# Mutations in a minibinder against a Mut7-C RNase domain

The surface covered by the binder, on a Mut7-C RNase domain-containing protein from Desulfobacterales, was largely helical, with a short strand and several loops alongside. Basic side chains lay there among aromatic and aliphatic ones.

Target sequence: MGKSATIRFAADKNVGKLAKWLRLLGFDTLYESDAPKAGTTGFWEKDRIFLTRTKKRFLGHTGLQHHIFISSDRVADQLVEVIQTLGFVSADLRLFSRCIRCNQPIKTVGKEEVVASVPEYVWEIHDVFKSCGSCGRVYWPGSHIERSYKMITRLFS

Starting binder, 64 residues: MTRAERMRQNKERILDYIERAFLKDRPFDDETVIREAGVSREDFEELKNSGPPVSDFLILMQNR

Modelled complex:
Amino acid sequence: MGKSATIRFAADKNVGKLAKWLRLLGFDTLYESDAPKAGTTGFWEKDRIFLTRTKKRFLGHTGLQHHIFISSDRVADQLVEVIQTLGFVSADLRLFSRCIRCNQPIKTVGKEEVVASVPEYVWEIHDVFKSCGSCGRVYWPGSHIERSYKMITRLFS
Amino acid sequence: MTRAERMRQNKERILDYIERAFLKDRPFDDETVIREAGVSREDFEELKNSGPPVSDFLILMQNR
Repeated sequence: MGKSATIRFAADKNVGKLAKWLRLLGFDTLYESDAPKAGTTGFWEKDRIFLTRTKKRFLGHTGLQHHIFISSDRVADQLVEVIQTLGFVSADLRLFSRCIRCNQPIKTVGKEEVVASVPEYVWEIHDVFKSCGSCGRVYWPGSHIERSYKMITRLFS
Repeated sequence: MTRAERMRQNKERILDYIERAFLKDRPFDDETVIREAGVSREDFEELKNSGPPVSDFLILMQNR
């Protein structure tokens, strides 16, 4: 079982893109500036790792067991900081498993269920679809997930 | 060229540009993507609003 199934994050307001990338990689990552009105309980759960670029918050007491200070302002370098601090390898990742917008697991749905929800050209050439039950976004194995992963694979070598 | 073929080609142009700009650490906005990818604004907005490839690349890689 890869680390993405067990390691969870709480991302400070100043690392929003990092939070989205960690979700793409399969990590449960709550982001402080997401619309919390619908239930943001769990952000301060003690087993989440707090990610922040604010030194005072990094050094302060949040109730979370672990803090990581993120020093770079470039998201690619921020990913390197997380990967190196926690010792991730590529086998730890679960691509195509989590909605980057809502942080919810995505689930396989039937091709017929999404005919009205995806562009015709996508529906014509793909047979496997997943969706987010919270926001309805439809995902398919394809260029954006693989392209995003290929861009960051050099971070593991 | 059919509409489906055009939109698939436009998607790839958009993703290719965004990827190159991100790897070169070059900022971009929607107008830059439209211009550099050589797609119509209408096609860009349709692709941006119709699914994750373009919208997720923008979420992940656009500086703003």

Nothing was measured in the laboratory; structures and outcomes alike were computed. Each design was compared with the template, the best design up to that point, and mutations were carried forward only where stated. All mutations were in the binder.

## Asp16Tyr

Asp16, in the binder's first helix, formed a salt bridge with target Arg147. Predicted affinity following Asp16Tyr turned out much lower. The complex could not be placed reliably, but tyrosine has no negative charge, and the lost ion pair was a likely cause.

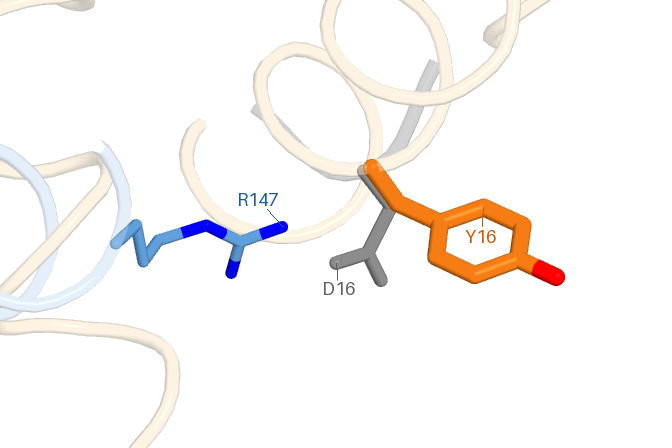
Asp16Tyr overlaid on the template pose near Arg147, with the old side chain gray, the new one orange and target residues blue. Here and below, any dashes link polar atoms that lie close in one sampled model; the text goes by what most predictions agree on, which may be fewer bonds.

## Met7Val, Arg8Phe, Pro53Ala and Phe57Asn

Met7 and Arg8 of the first helix rested on target Tyr121. In the fourth helix, Pro53 met target Trp140 and His144, and Phe57 met His144 and Arg147. Against the template, these mutations sharply lowered predicted affinity. No dependable pose emerged; packing may have suffered in both helices, and no single mutation could be blamed.

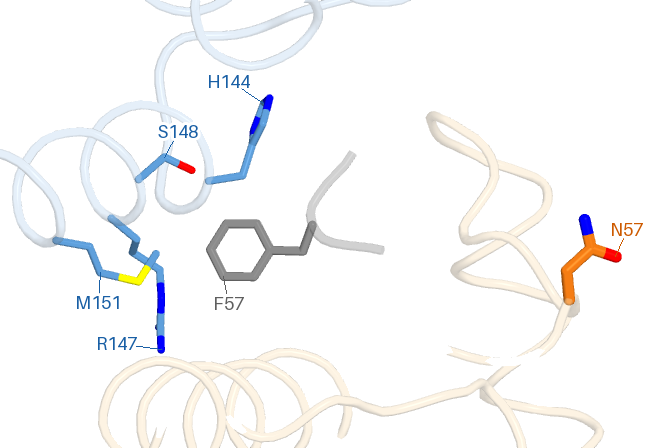
Phe57Asn overlaid on the template pose, with target His144, Arg147, Ser148 and Met151.

## Gln9Arg, Pro53Ala, Phe57Lys and Met61Leu

Gln9 had no lasting target contact, Pro53 and Phe57 shared target His144, and Met61 lay against target Trp21 and Met151. The computed effect on binding was unfavorable. The pose was uncertain, although a lysine near target Arg147 could have introduced repulsion.

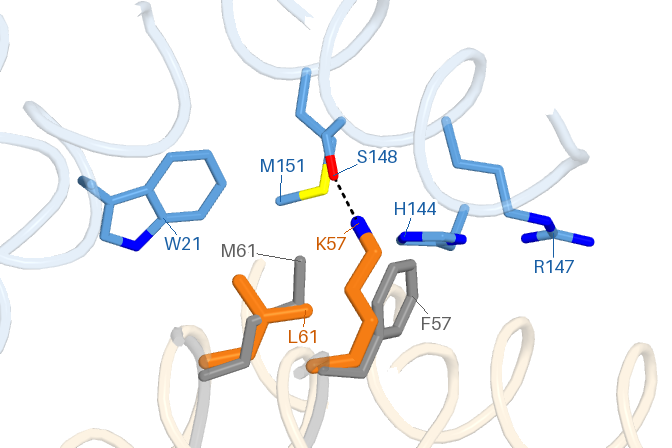
Phe57Lys and Met61Leu with target Trp21, His144, Arg147, Ser148 and Met151.

## Glu19Ala

Glu19, in the first helix, paired with target Arg147 and leaned on Met151. Glu19Ala made the binder far inferior to the template in predicted binding. No credible complex was obtained. Alanine removes both the charge and most of the side chain, so either loss could have mattered.

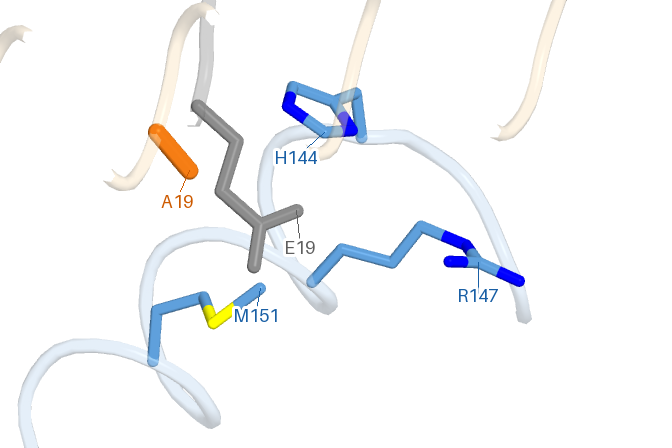
Glu19Ala with target His144, Arg147 and Met151.

## Leu47Pro

Leu47, in the third helix, only grazed target Tyr121. In the prediction, Leu47Pro seemed to hurt binding badly, and the pose was unresolved. So slight a contact hardly explained this; proline, which cannot donate a backbone hydrogen bond, more probably disturbed the binder's helix.

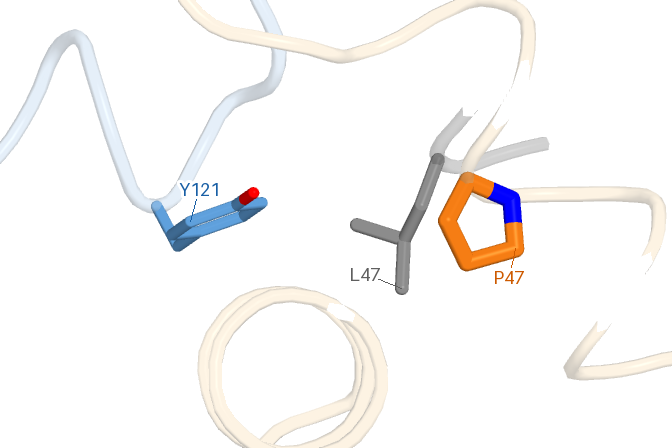
Leu47Pro overlaid on the template pose near target Tyr121.

## Phe22Met and Arg64Gln

Phe22, in the first helix, sat against target Trp21, Val75, Ala76 and Met151, while the terminal Arg64 brushed target Lys17. Swapped into the template, the pair severely impaired modelled binding. No trustworthy pose resulted. A flexible methionine may have filled this hydrophobic patch less well than a ring, though its effect was not isolated.

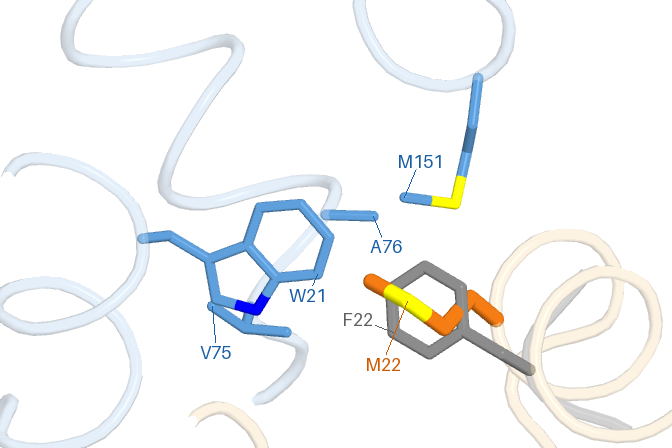
Phe22Met with target Trp21, Val75, Ala76 and Met151.

## Ala4Trp and Phe57Ser

Ala4 made marginal contact with target Tyr121, and Phe57 covered His144 and Arg147. Affinity after these mutations was predicted to be much lower. With the pose unsettled, lost packing at position 57 and added bulk at position 4 both remained possible causes.

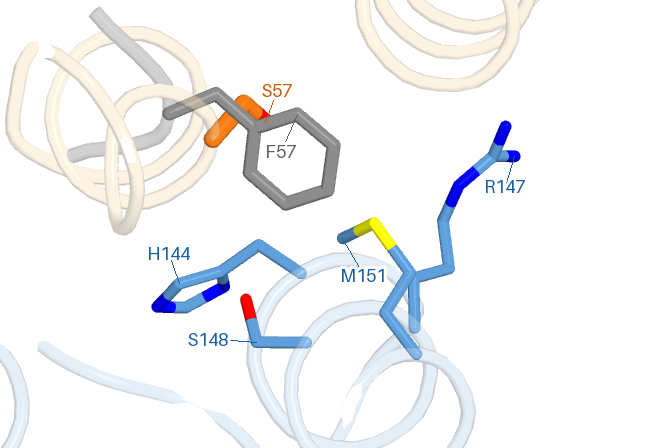
Phe57Ser overlaid on the template pose, with target His144, Arg147, Ser148 and Met151.

## Glu19Gln, Leu23Asn, Phe57Trp and Met61Lys

Glu19, Leu23 and Met61 all touched target Met151, while Glu19 and Phe57 touched Arg147. Relative to the template, the four mutations greatly reduced computed affinity. The binder found no well-defined position. Removing a salt bridge while placing polar groups around a methionine plausibly contributed.

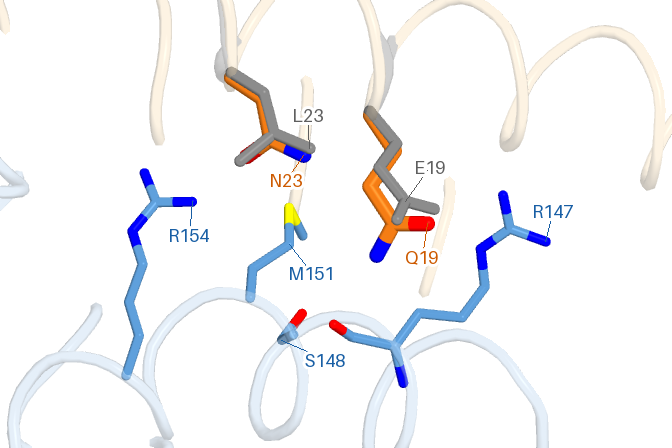
Glu19Gln and Leu23Asn overlaid on the template pose, with target Arg147, Ser148, Met151 and Arg154.

## Ala4Tyr, Glu19Ile, Phe57Thr and Leu60Phe

Ala4 skimmed target Tyr121, Glu19 bridged to Arg147, and Phe57 lay on His144 and Arg147. Leu60 nestled against target Lys20, Trp21 and Ile100, with a backbone hydrogen bond to Trp21. The predicted effect was strongly unfavorable, and no reliable contacts could be assigned. Like the other replacements of Glu19, isoleucine removed the charge, although the companion mutations obscured its share.

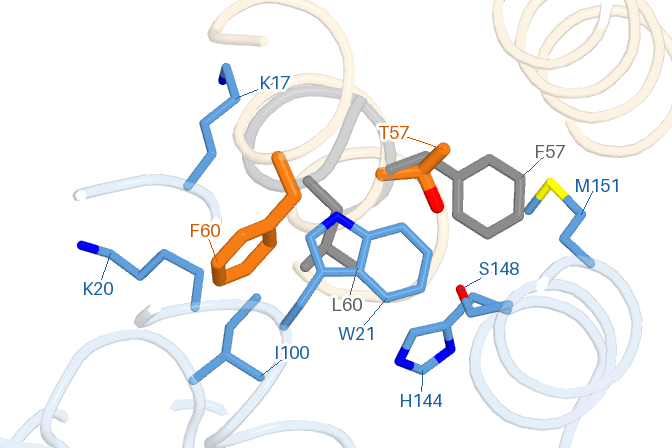
Leu60Phe and Phe57Thr overlaid on the template pose, with target Lys17, Lys20, Trp21, Ile100, His144, Ser148 and Met151.

## Gln9Glu

Gln9, in the first helix, had no persistent partner on the target. Gln9Glu left the binder about on par with the template in predicted binding. The glutamate found no partner either, suggesting that extra negative charge achieved little away from the target's basic residues.

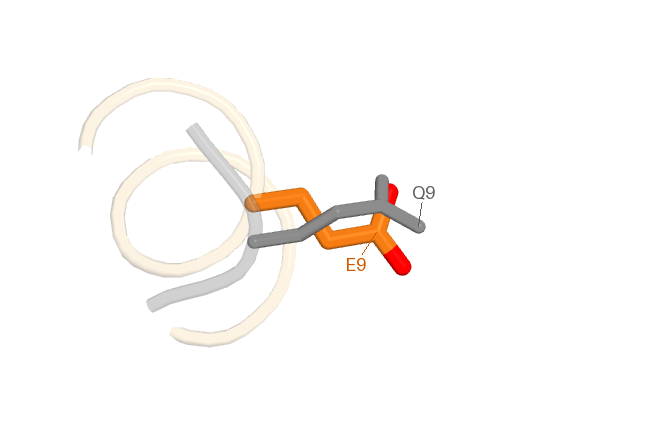
Gln9Glu, with no target residue near enough to be drawn.

## Phe22Tyr and Pro52Asp

Phe22 occupied the patch around target Val75 and Met151. Pro52, early in the fourth helix, lay along target Arg137, Val138, Tyr139, Trp140 and His144. Together the mutations appeared to weaken modelled binding. The pose was doubtful; both added polarity at packing sites, which may have made burial more costly.

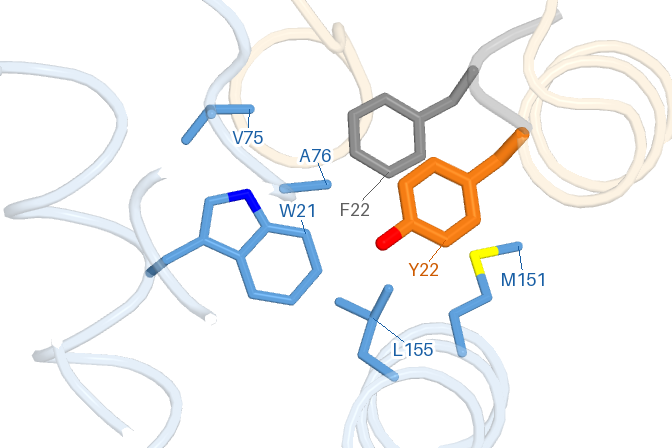
Phe22Tyr with target Trp21, Val75, Ala76, Met151 and Leu155.

## Glu12Ser

Glu12 formed another of the first helix's salt bridges to target Arg147. Introduced into the template, Glu12Ser impaired predicted binding, though less than Asp16Tyr or Glu19Ala had. No firm pose was found, but a short, neutral serine presumably could not replace the ion pair.

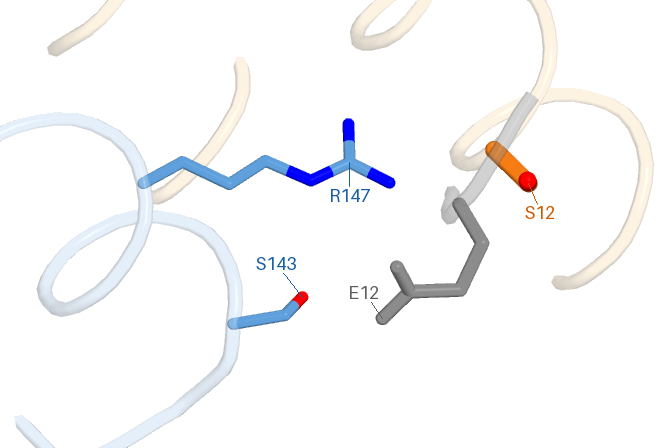
Glu12Ser with target Ser143 and Arg147.

## Pro52Asn

Pro52 rested on the target stretch from Arg137 to Trp140, and on His144. Predicted affinity following Pro52Asn was much lower, with no convincing pose. Asparagine, like aspartate before it, probably lacked the rigid, nonpolar ring that suited this partly aromatic surface.

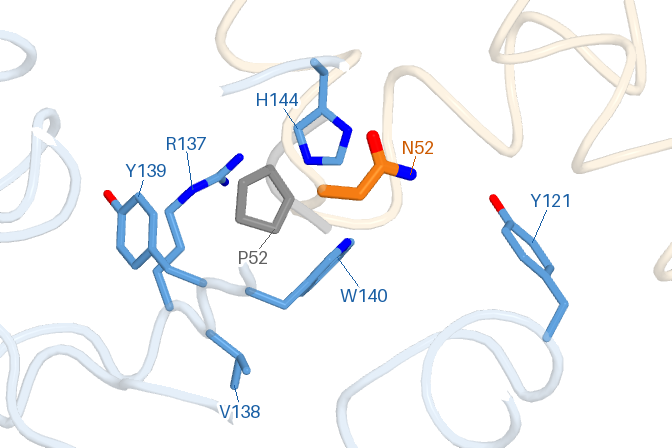
Pro52Asn with target Tyr121, Arg137, Val138, Tyr139, Trp140 and His144.

## Asp25Tyr and Met61Tyr

Asp25, in a binder loop, formed a salt bridge with target Arg74, and Met61 touched target Trp21 and Met151. With the template as baseline, the pair greatly raised predicted affinity and was carried forward.

Tyr25 lay against target Arg74 and Asp77 and hydrogen-bonded to the latter. Tyr61 kept the methionine's partners and added a hydrogen bond to target Ser148. Elsewhere, binder Phe22 exchanged target Trp21 for Ile152, Leu15 left Arg147, and Pro52 left Val138. Each tyrosine combined a broad packing face with a polar tip, a plausible source of the gain, but neither was tested alone.

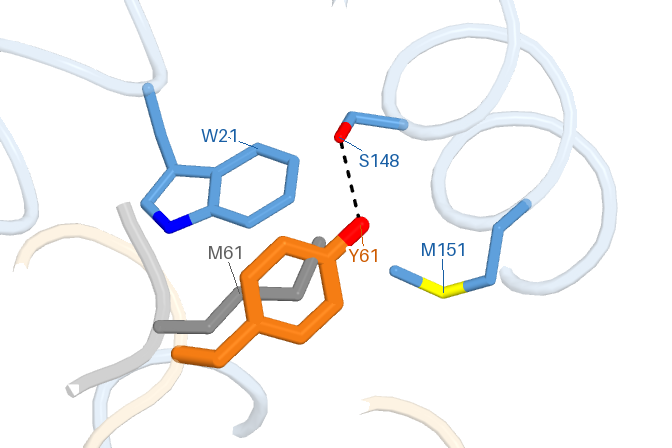
Met61Tyr with target Trp21, Ser148 and Met151.

## Ile59Glu

Ile59, in the fourth helix, lay against target Lys20. The computed effect of Ile59Glu was favorable, and the design became the template.

Glu59 formed a salt bridge with Lys20 and a backbone hydrogen bond to target Lys17. Unlike Glu9, this acid had a basic partner within reach, which probably explained the benefit. The first helix also gained packing on target Tyr121 and Ile125 but lost Ile152, while binder Pro53 and Asp56 lost interactions with target His144.

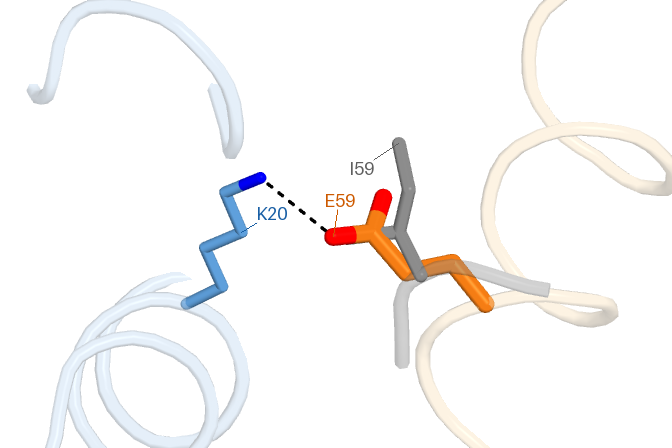
Ile59Glu with target Lys20.

## Leu15Val and Tyr61His

In this template, Leu15 touched target His144, and Tyr61 packed against Trp21 and Met151. The two mutations made the binder far inferior in predicted binding. Its placement was unreliable. Both side chains became smaller and may have left gaps, with histidine also less hydrophobic than tyrosine.

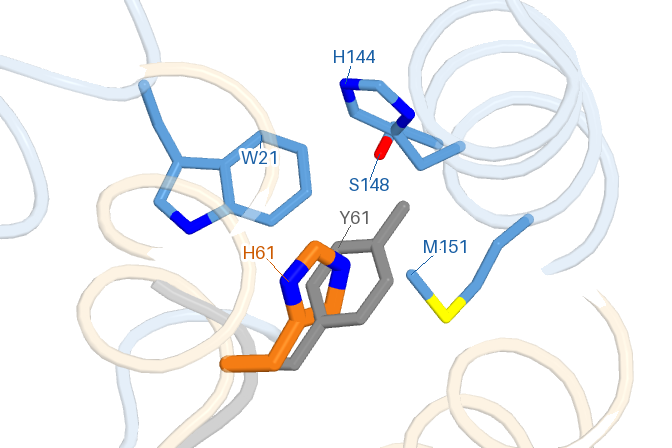
Tyr61His with target Trp21, His144, Ser148 and Met151.

## Lys11Gln, Leu15Phe, Ser50Ala and Phe57Tyr

Lys11 hydrogen-bonded to target His126, and Leu15 met His144. Ser50, in the third helix, touched target Pro119 and hydrogen-bonded to Tyr121, while Phe57 now lay on target Leu24 and Phe96. In the prediction, the four mutations seemed to help binding, and all were retained.

Gln11 had no stable target contact, and Ala50 kept only Pro119. Phe15 spanned target His144 and Arg147, and Tyr57 lay on His144. Binder Pro53 regained His144 and Ser55 hydrogen-bonded to target Arg137, although a few peripheral contacts disappeared. Aromatic packing around His144 may have outweighed the lost hydrogen bonds, but individual contributions could not be separated.

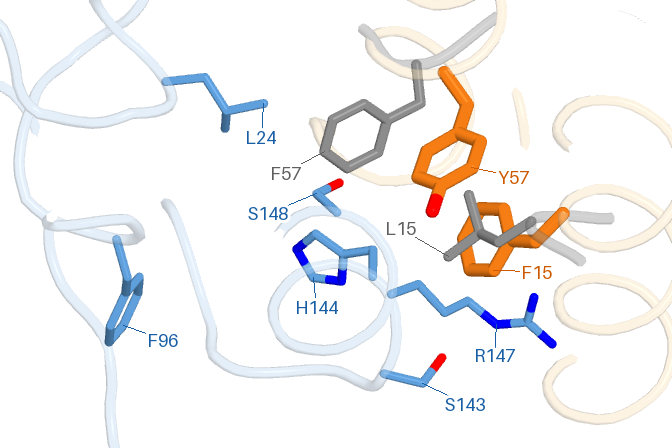
Phe57Tyr and Leu15Phe with target Leu24, Phe96, Ser143, His144, Arg147 and Ser148.

## The resulting design and the target's preferences

The best design carried Lys11Gln, Leu15Phe, Asp25Tyr, Ser50Ala, Phe57Tyr, Ile59Glu and Met61Tyr. Its predicted binding was far better than that of the starting binder, and its interface was modelled with confidence.

Final sequence: MTRAERMRQNQERIFDYIERAFLKYRPFDDETVIREAGVSREDFEELKNAGPPVSDYLELYQNR

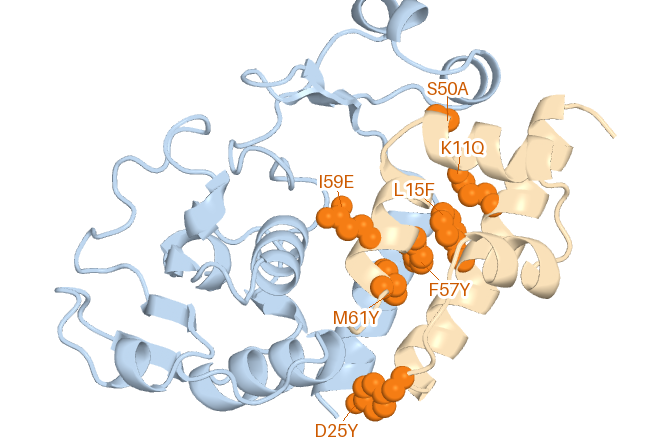
The final complex, with the target pale blue, the binder pale orange and the mutated side chains as orange spheres.

The predictions favored acids placed directly beside the target's basic residues: binder Glu12, Asp16 and Glu19 around Arg147, and Glu59 beside Lys20. Binder Asp56 also paired with target Arg137, but was never varied. Proline was preferred at binder position 52, against target Tyr139 and Trp140.

Evidence for the other packing positions came only from combined mutations. It favored binder Phe15 and Tyr57 at target His144, Tyr25 at Arg74 and Asp77, and Tyr61 at Trp21, Ser148 and Met151. It also supported keeping binder Phe22 and Leu23 against target Met151, and Leu60 against Trp21 and Ile100.

The changes to avoid, on these predictions, were neutralizing the acids around target Arg147, putting proline at binder position 47, and replacing the packing residues at binder positions 52, 57 and 61 with small polar or positively charged ones.